# Fitting a small helical binder to a lipoprotein

Let's begin with a phenylalanine. It sits on a helix of our target, a lipoprotein, and with an isoleucine one turn away it offers a greasy patch to an 80-residue minibinder.

Here is the target: MQLSLNPWVTSPAESIEEDTTDVHVPPAAVISTPLKGMVEPDTADRLASRTITGTAALWVVGSHGGAGESRTADLFNGARPTGHCWPVLQNGSKPRVLLVCRADMRGLTTAQSALTQWASGAAPAVELLGLAVLADAPGKTPKTLRDFTAIVGGGAPRLWTLPWVEAWRHGDSTTTPTAREYQRFITDVTALVTETNPSTNH

And here is the starting binder: DLLEWYVRLQASEFRKMGGSPEAVRRYARRRYEAYKAVGIPLVEEDYEALLEILLLAARGSPDEEIERAIEKLLRRVRRR

The predicted pose of the binder on its target:
């Protein structure tokens, strides 16, 4: 059993998820149905895993539906969205991942859950670059959401907070945002995905 | 109130997912620093209390033990 490795987690925990699995009964390693009687947050908040064919320099993972992963992927050469699932590459290589969410309480809560999943070793092995939080409305983000963003972002390797893009509300997908926060974000992530890690050359 | 919500969310997530003591310590340190950065008035003893909560949750301790640890942290902070 392997779980993802990251700078914060040194060993994987057992975690396997599939659409239909009825041939295995590991004691507590794989749970495909809800546990009854447990007093816990809804387990449906756990971000699913999906086997993916194909290649990308960067996989953009939404922590929830409508997080903006497709729009965000469009900012980067060779990036592909996964919807809201952790990618498991069929060739077994470790995908490079950027997690995204909207800047509202539900979005940040799902991002918190995904980051804890990754940090605890319960997510598949991925190289998580960080969390991008996209504004959910025009104007200044309220202090409560800014504070929660900072709290959630503490669980990620890096955090980018990105302002509202009015052109995207109007369906203009061809406009690259010029705001300083987006310029820094694009520069940072591009540098991360174009770097070859020399320590892993074999 | 907001601190309580954050801590309960984090504890609940680690209870579901587990985690090695070393992973939990790194996470707890970063989380403590994030709380301070948003103005929650924490001191070093509160870090140790937060760490205890998350370690108990990650190892699957009984709910009552986790709840007592949470209440201990909250009472300290609320008195300030």
């Amino acid at each position: 059993m392997q779980l993802s490795l990251n700078p914060w987690v040194t060993s994987p925990a057992e975690s396997i998820e599939e659409d239909t699995t009825d041939v295995h009964v590991p004691p507590a390693a794989v749970i495909s149905t809800p546990l009854k009687g447990m007093v816990e947050p809804d387990t449906a908040d756990r971000l699913a895993s999906r086997t993916i064919t194909g290649t990308a320099a960067l996989w953009v993972v939404g922590s929830h539906g409508g997080a903006g992963e497709s729009r965000t992927a469009d900012l980067f050469n060779g990036a592909r969205p996964t919807g809201h699932c952790w990618p498991v590459l069929q060739n077994g290589s470790k995908p490079r991942v950027l997690l995204v969410c909207r800047a509202d309480m539900r979005g940040l809560t799902t991002a918190q859950s995904a980051l804890t999943q990754w940090a605890s070793g319960a997510a598949p092995a991925v190289e998580l670059l960080g969390l991008a939080v996209l504004a959910d409305a025009p104007g200044k983000t309220p202090k409560t959401l800014r504070d929660f963003t900072a709290i959630v972002g503490g669980g990620a390797p890096r955090l980018w907070t990105l302002p509202w893009v009015e052109a995207w509300r109007h369906g203009d997908s061809t406009t690259t945002p010029t705001a300083r926060e987006y310029q820094r974000f694009i520069t940072d992530v591009t540098a991360l995905v174009t770097e070859t890690n020399p320590s892993t050359n074999h | 109130d907001l601190l309580e919500w954050y801590v309960r969310l984090q504890a609940s997530e680690f209870r579901k997912m587990g985690g090695s003591p070393e992973a939990v310590r790194r996470y707890a340190r970063r989380r403590y620093e994030a709380y301070k950065a948003v103005g929650i008035p924490l001191v070093e003893e509160d870090y140790e209390a937060l760490l205890e909560i998350l370690l108990l949750a990650a190892r699957g301790s009984p709910d009552e033990e986790i709840e007592r640890a949470i209440e201990k942290l909250l009472r300290r902070v609320r008195r300030r």

Everything here is computed rather than measured, with each change judged from a predicted structure of the complex.

The phenylalanine is the target's F148, and the isoleucine is I151. The binder's first helix covers F148 with W5, Y6 and L9, then runs past the target's S113 and T116 to R46. Its second helix lays A34, Y35 and V38 against I151, while Y27 and R31 hydrogen-bond to the target's Q112. Each step changes the best binder so far, which we'll call the incumbent.

## 1. R26I and R31K

The variant with R26I and R31K, both in helix 2, far outperforms the starting binder in predicted binding. Position 26 has no lasting contact with the target before or after. K31 keeps arginine's hydrogen bonds to the target's Q112 and I151 backbone, but no longer rests against I151. Lysine's smaller tip may fit better, though we can't divide the credit. Both changes go forward.

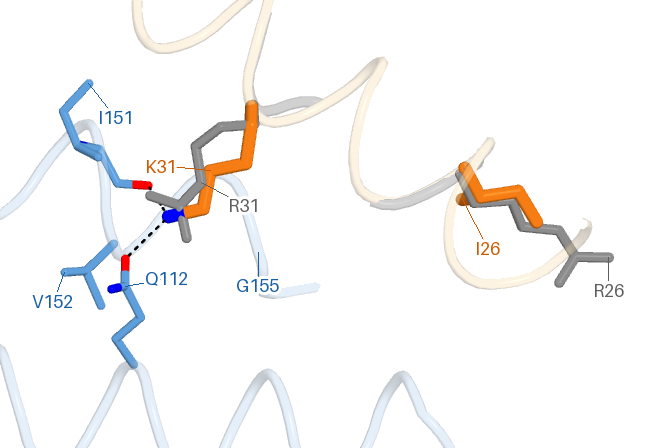
R31K and R26I near the target's Q112 and I151, with the old binder overlaid on the new pose, old side chains gray, new ones orange and target residues blue. The close-ups each come from a single predicted structure, whose polar contacts are dashed; some don't hold up in repeat predictions, and the text doesn't count them.

## 2. F14Y

One would expect the F14Y variant to bind far more weakly than the incumbent. In helix 1, F14 leans on the target's T116. With tyrosine there, the model finds no convincing placement for the binder, so we have no new contacts to interpret. F14 stays.

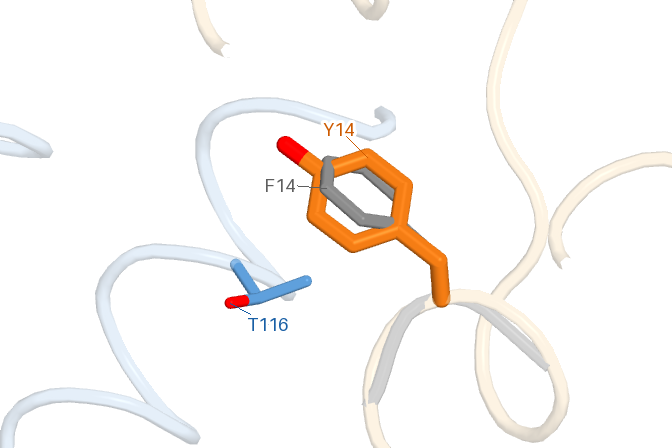
F14Y beside the target's T116, with the variant overlaid on the earlier pose.

## 3. K16H

K16H modifies helix 1, and predicted affinity falls. Histidine preserves the backbone hydrogen bond to the target's R46 and also lies against that residue. The binder moves, bringing its R8 to the target's G37 and its S12 to the V39 backbone. These extra contacts don't explain the decline, and we keep lysine.

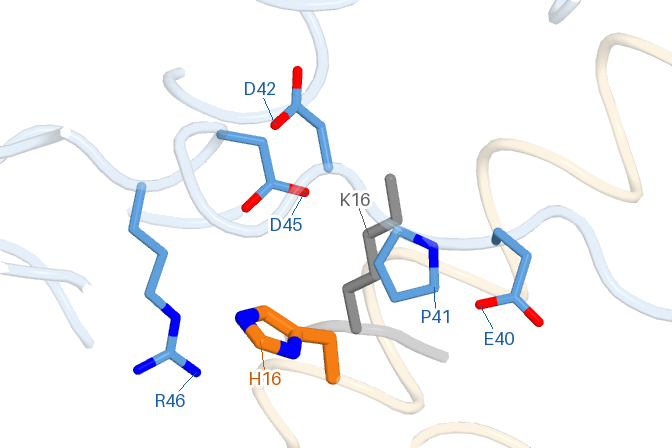
K16H near the target's P41, D45 and R46.

## 4. W5F

For W5F against the incumbent, the computed outcome is negative for binding. Tryptophan in helix 1 spans the target's M105 and F148, whereas phenylalanine meets V39 instead. The binder repositions, and its M17 leaves the target's R46. The smaller ring probably can't cover the same hydrophobic patch, so W5 remains.

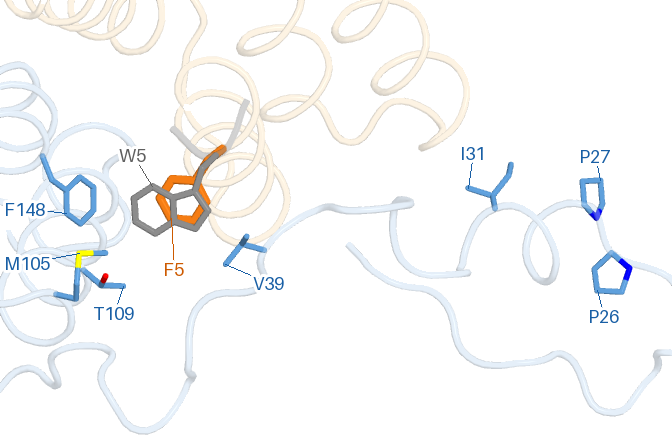
W5F among the target's V39, M105 and F148.

## 5. Y27W

The Y27W variant falls far short of the incumbent in modelled binding. In helix 2, Y27 sits against the target's A119 and G155 and hydrogen-bonds to T116. Tryptophan ends up by a different set of target residues, R158, W160 and D188, while the binder's W5 loses M105 and F148. The double ring may be too bulky for the original spot, and we drop it.

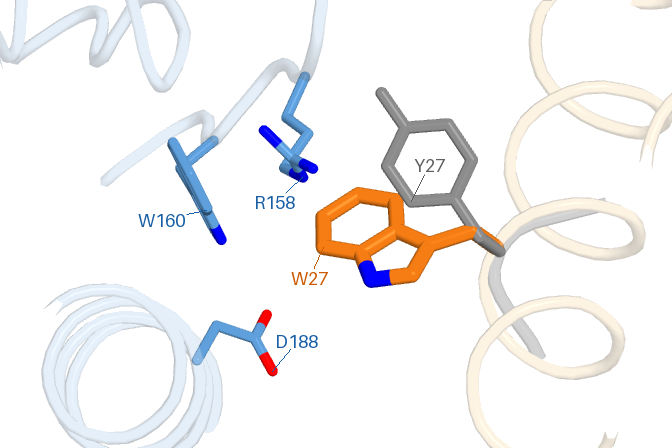
Y27W with the target's R158, W160 and D188, the old binder overlaid on the new pose.

## 6. L2F

We would expect L2F to make binding much weaker. L2, near the start of helix 1, has no consistent partner. Phenylalanine reaches the target's T144, the binder resettles, and its Q10 gains a hydrogen bond to the target's Q112. Perhaps the ring pulls the helix from a better position, but the contacts give no clear cause. Leucine stays.

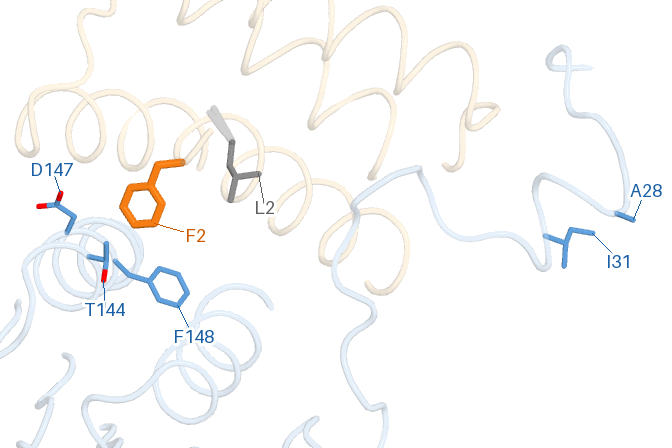
L2F near the target's T144, D147 and F148.

## 7. M17F

With M17F in helix 1, predicted affinity rises. Methionine touches the target's R46, T116 and Q117. Phenylalanine keeps all three and adds S113 and A122 as the binder adjusts its position. A broad, rigid ring plausibly fills this space better than a flexible chain. This variant becomes the incumbent.

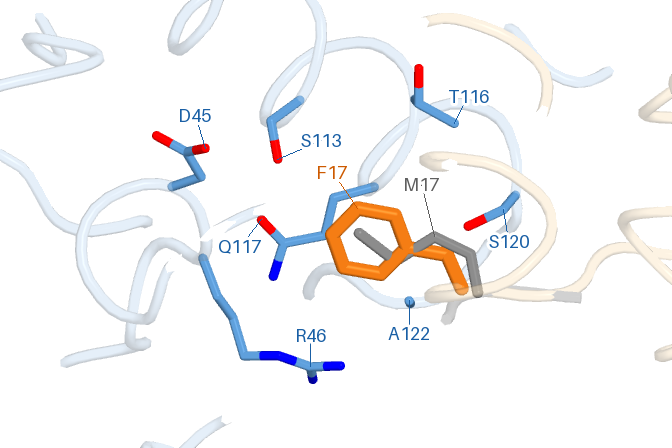
M17F among the target's R46, S113, T116, Q117 and A122.

## 8. S12F and R30T

For S12F with R30T, the computed outcome is about flat for binding. In helix 1, F12 trades serine's hydrogen bond to the target's V39 backbone for contact with M38 and P41. In helix 2, T30 keeps arginine's bond to the target's G154 backbone but loses the one to A156. The binder moves, and its L9 leaves the target's Q112. The changes may offset each other, or each may matter little. Neither is kept.

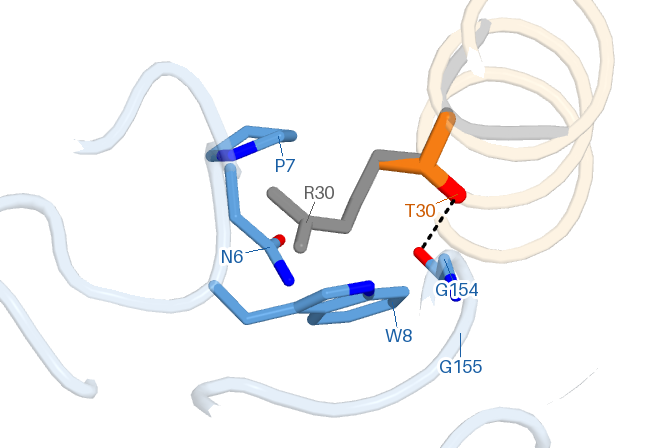
R30T near the target's G154 and G155, with the old binder overlaid on the new pose.

## 9. R30E

The R30E variant badly underperforms the incumbent in predicted binding. Arginine's hydrogen bonds to the target's G154 and A156 backbone disappear, and glutamate only grazes G154. The binder is displaced, separating its K16 from the target's P41. Backbone carbonyls need a hydrogen-bond donor, which arginine and threonine supply and charged glutamate can't. That could explain the loss, and R30 stays.

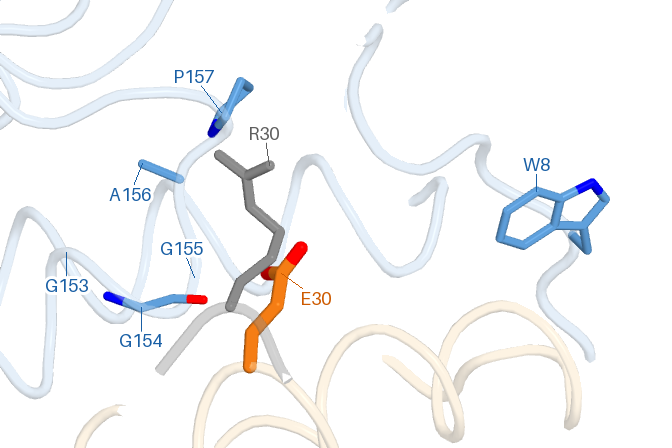
R30E beside the target's G154, G155 and A156.

## 10. W5L and L9F

One would expect W5L with L9F, both in helix 1, to bind far less tightly than the incumbent. L5 gives up the target's M105 and F148 and finds no replacement. F9 retains the target's Q112 but swaps V39 and F148 for P41 and T109. The binder's E67 gains a bond to the target's K36 backbone. Uncovering F148 is a likely cost, consistent with step 4, though we can't separate the changes. Both are discarded.

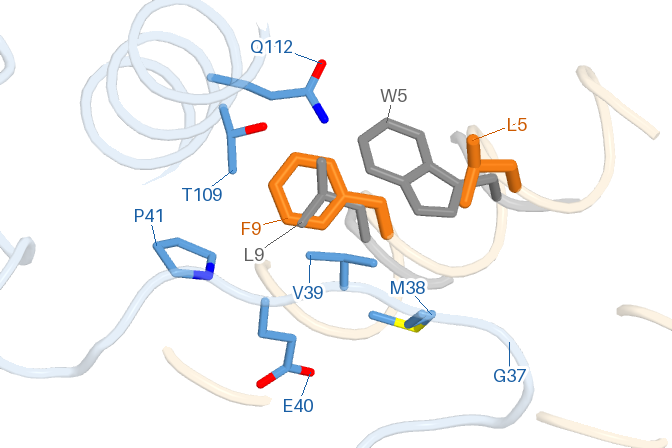
W5L and L9F near the target's V39, P41, T109 and Q112.

## 11. A34V and I70F

A34V and I70F modify helices 2 and 4, and modelled affinity falls steeply. Alanine just brushes the target's A150, I151 and G154, while valine presses on the first two. Position 70 stays off the interface. As the binder moves, F17 trades the target's A122 for P41, K16 loses P41, and K31 loses its bond to Q112, which E13 now touches. Valine may crowd the interface, or F70 may disturb the fold. We keep neither.

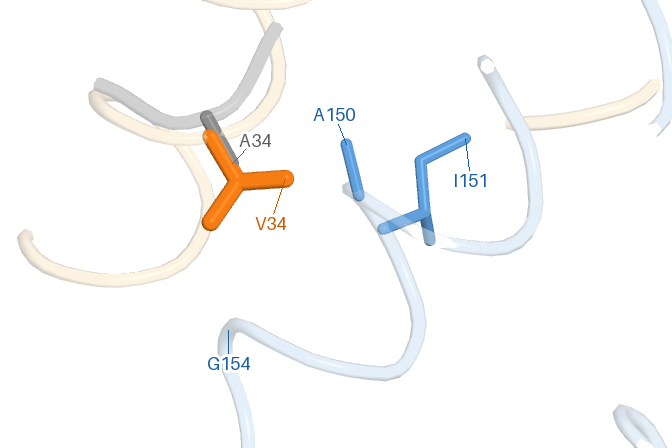
A34V against the target's A150, I151 and G154, with the old binder overlaid on the new pose.

## 12. E22K

For E22K, the computed outcome is strongly negative for binding. Neither side chain at this helix 2 position holds a contact with the target. Yet the binder sits differently, its K16 losing the target's P41 and its K31 the bond to Q112. The charge reversal may act indirectly, since local contacts offer no explanation. E22 remains.

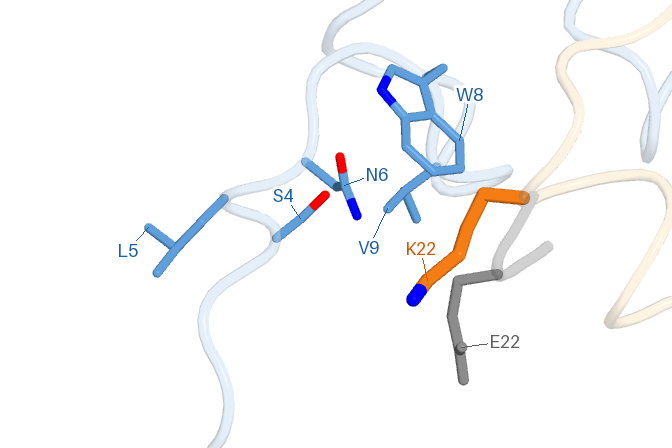
E22K with the target's L5, N6 and W8.

## 13. Y35L

The Y35L variant trails the incumbent by a wide margin in predicted binding. Both side chains touch the target's I151 from helix 2. But the binder rearranges: its Y6 and L9 leave the target's F148, its L2 arrives there, and its K16 loses P41. Tyrosine's ring may help hold helix 1 in place, and we keep it.

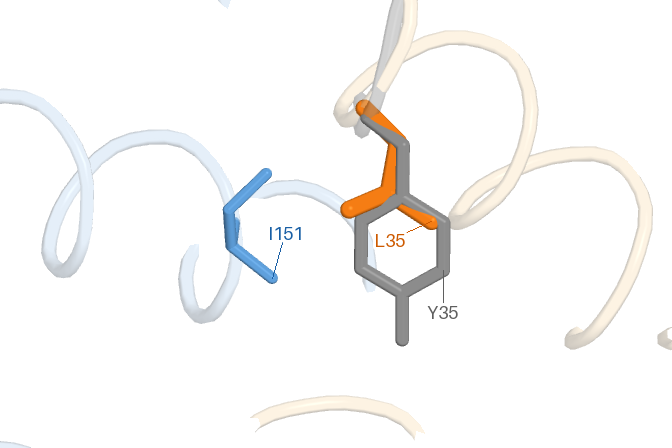
Y35L beside the target's I151, with the old binder overlaid on the new pose.

## 14. E22Q and V38R

We would expect E22Q with V38R, both in helix 2, to weaken binding greatly. Position 22 still has no regular partner. Valine rests on the target's D147 and I151, while arginine forms a salt bridge with D147 and touches A150 and I151. That looks attractive, but an exposed salt bridge often contributes little, and removing E22 may itself be costly, as step 12 suggests. Neither goes forward.

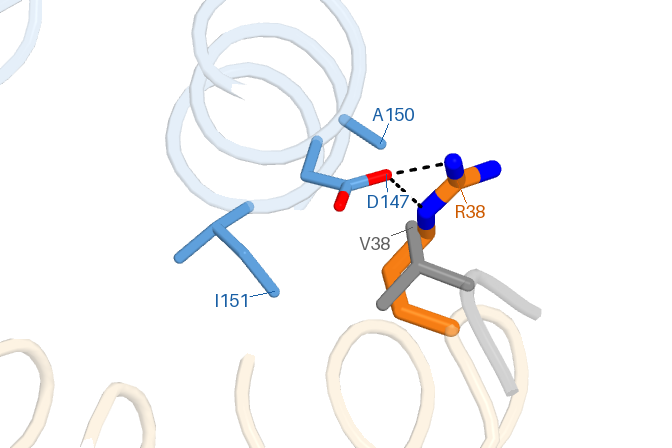
V38R beside the target's D147, A150 and I151.

## 15. F14Y

F14Y now modifies the binder carrying F17, and predicted affinity drops sharply. Tyrosine touches the target's T116 just as phenylalanine does, but the binder changes position. With step 2, this suggests the added hydroxyl is poorly accommodated, though no contact shows why. F14 stays.

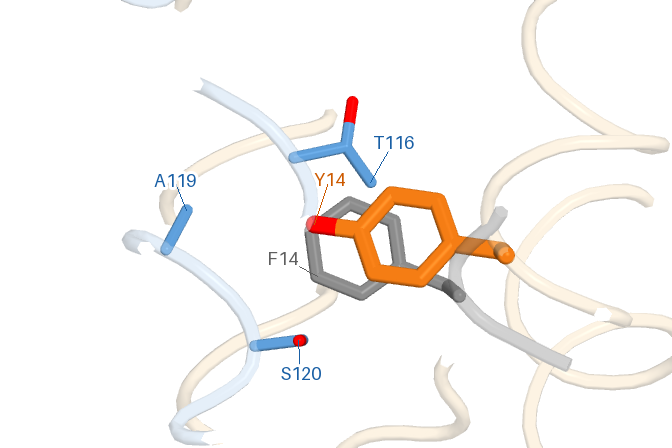
F14Y near the target's T116, A119 and S120.

## 16. Y6F and Y35L

For Y6F with Y35L, the computed outcome is heavily negative for binding. Position 6 in helix 1 keeps the target's I151 but loses F148, and position 35 still touches I151. The binder's K16 loses the target's P41, while its L2, Q10 and K31 gain contacts with I151, Q112 and the V152 backbone, respectively. Y35L alone is already costly, so we can say only that Y6F doesn't rescue it. Both tyrosines remain.

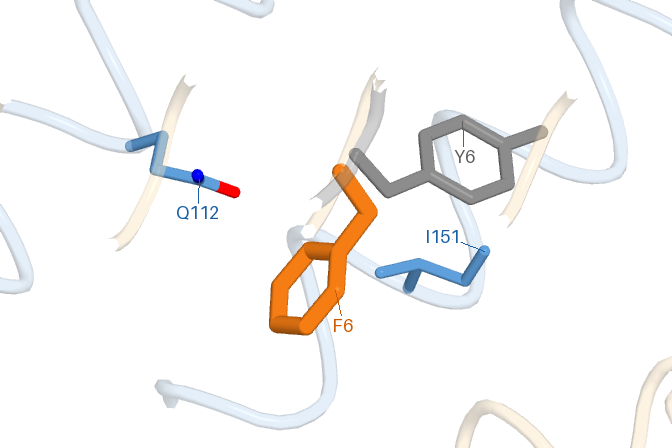
Y6F near the target's Q112 and I151, with the old binder overlaid on the new pose.

## 17. Y27F

The Y27F variant outperforms the incumbent in predicted binding. Phenylalanine gives up the hydrogen bond to the target's T116 but still lies on A119 and G155, and the binder's R30 now settles against the target's G154. Given tryptophan's result, this spot seems to favor a single nonpolar ring. Y27F joins the incumbent.

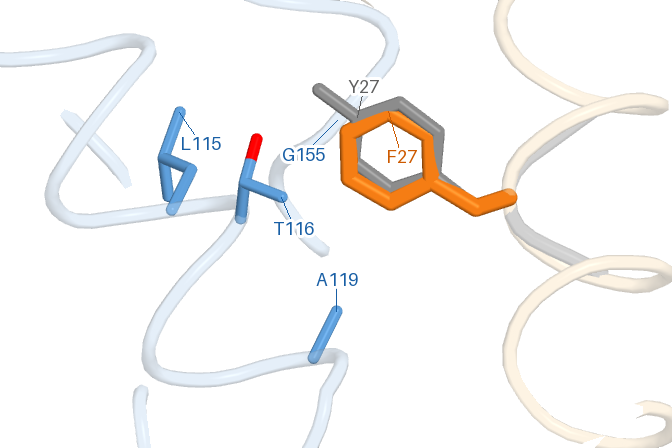
Y27F among the target's L115, T116, A119 and G155, with the old binder overlaid on the new pose.

## 18. L2E and K31S

One would expect L2E with K31S to bind more weakly than the incumbent. L2 only skims the target's P27, whereas glutamate brings a negative charge near D147. Short S31 loses lysine's bonds to the target's Q112 and I151 backbone. The binder moves, its Q10 losing a bond to the target's T116 and its F27 leaving A119. Repulsion, lost bonds or both could be responsible, and neither change is kept.

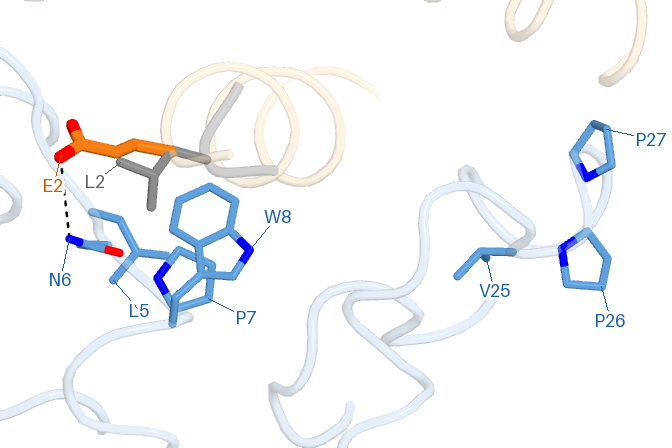
L2E near the target's V25, P26 and P27.

## The resulting design

The best design comes from step 17 and carries M17F, R26I, Y27F and R31K. Its interface is confidently modelled, and its predicted binding is far better than the starting binder's.

Here is its sequence: DLLEWYVRLQASEFRKFGGSPEAVRIFARRKYEAYKAVGIPLVEEDYEALLEILLLAARGSPDEEIERAIEKLLRRVRRR

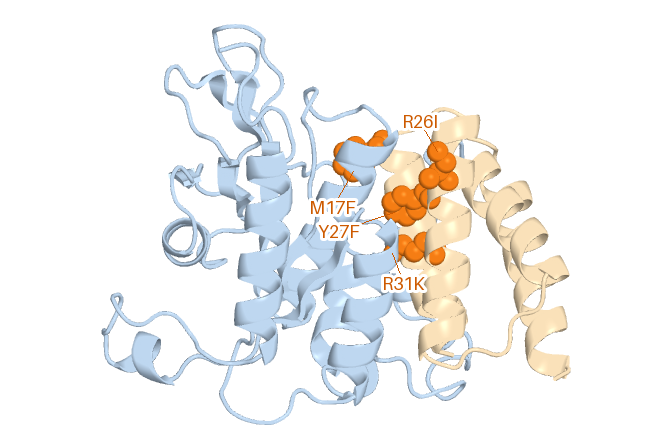
The final complex, with the target pale blue, the binder pale orange and the side chains that differ from the start as orange spheres.

So what does this target want? The predictions favor hydrophobic cover for its F148 and I151, supplied by the binder's large W5, along with Y6, L9 and Y35, and compact A34 and V38. Around the target's T116 and A119, they favor phenylalanine at binder positions 14, 17 and 27.

For polar contacts, they favor lysine at binder position 31, an improvement seen only together with R26I, to reach the target's Q112 and I151 backbone. Position 30 seems to suit a hydrogen-bond donor near the target's G154. The binder's Q10, E13 and K16 add bonds to the target's T116 and S113.

The predictions argue against shrinking the binder's rings at 5 or 35, or using phenylalanine at 2, tyrosine at 14, histidine at 16, tryptophan at 27 or glutamate at 30. They also favor leaving E22 alone, despite its lack of contacts. And as several steps show, an extra contact is no guarantee of tighter predicted binding.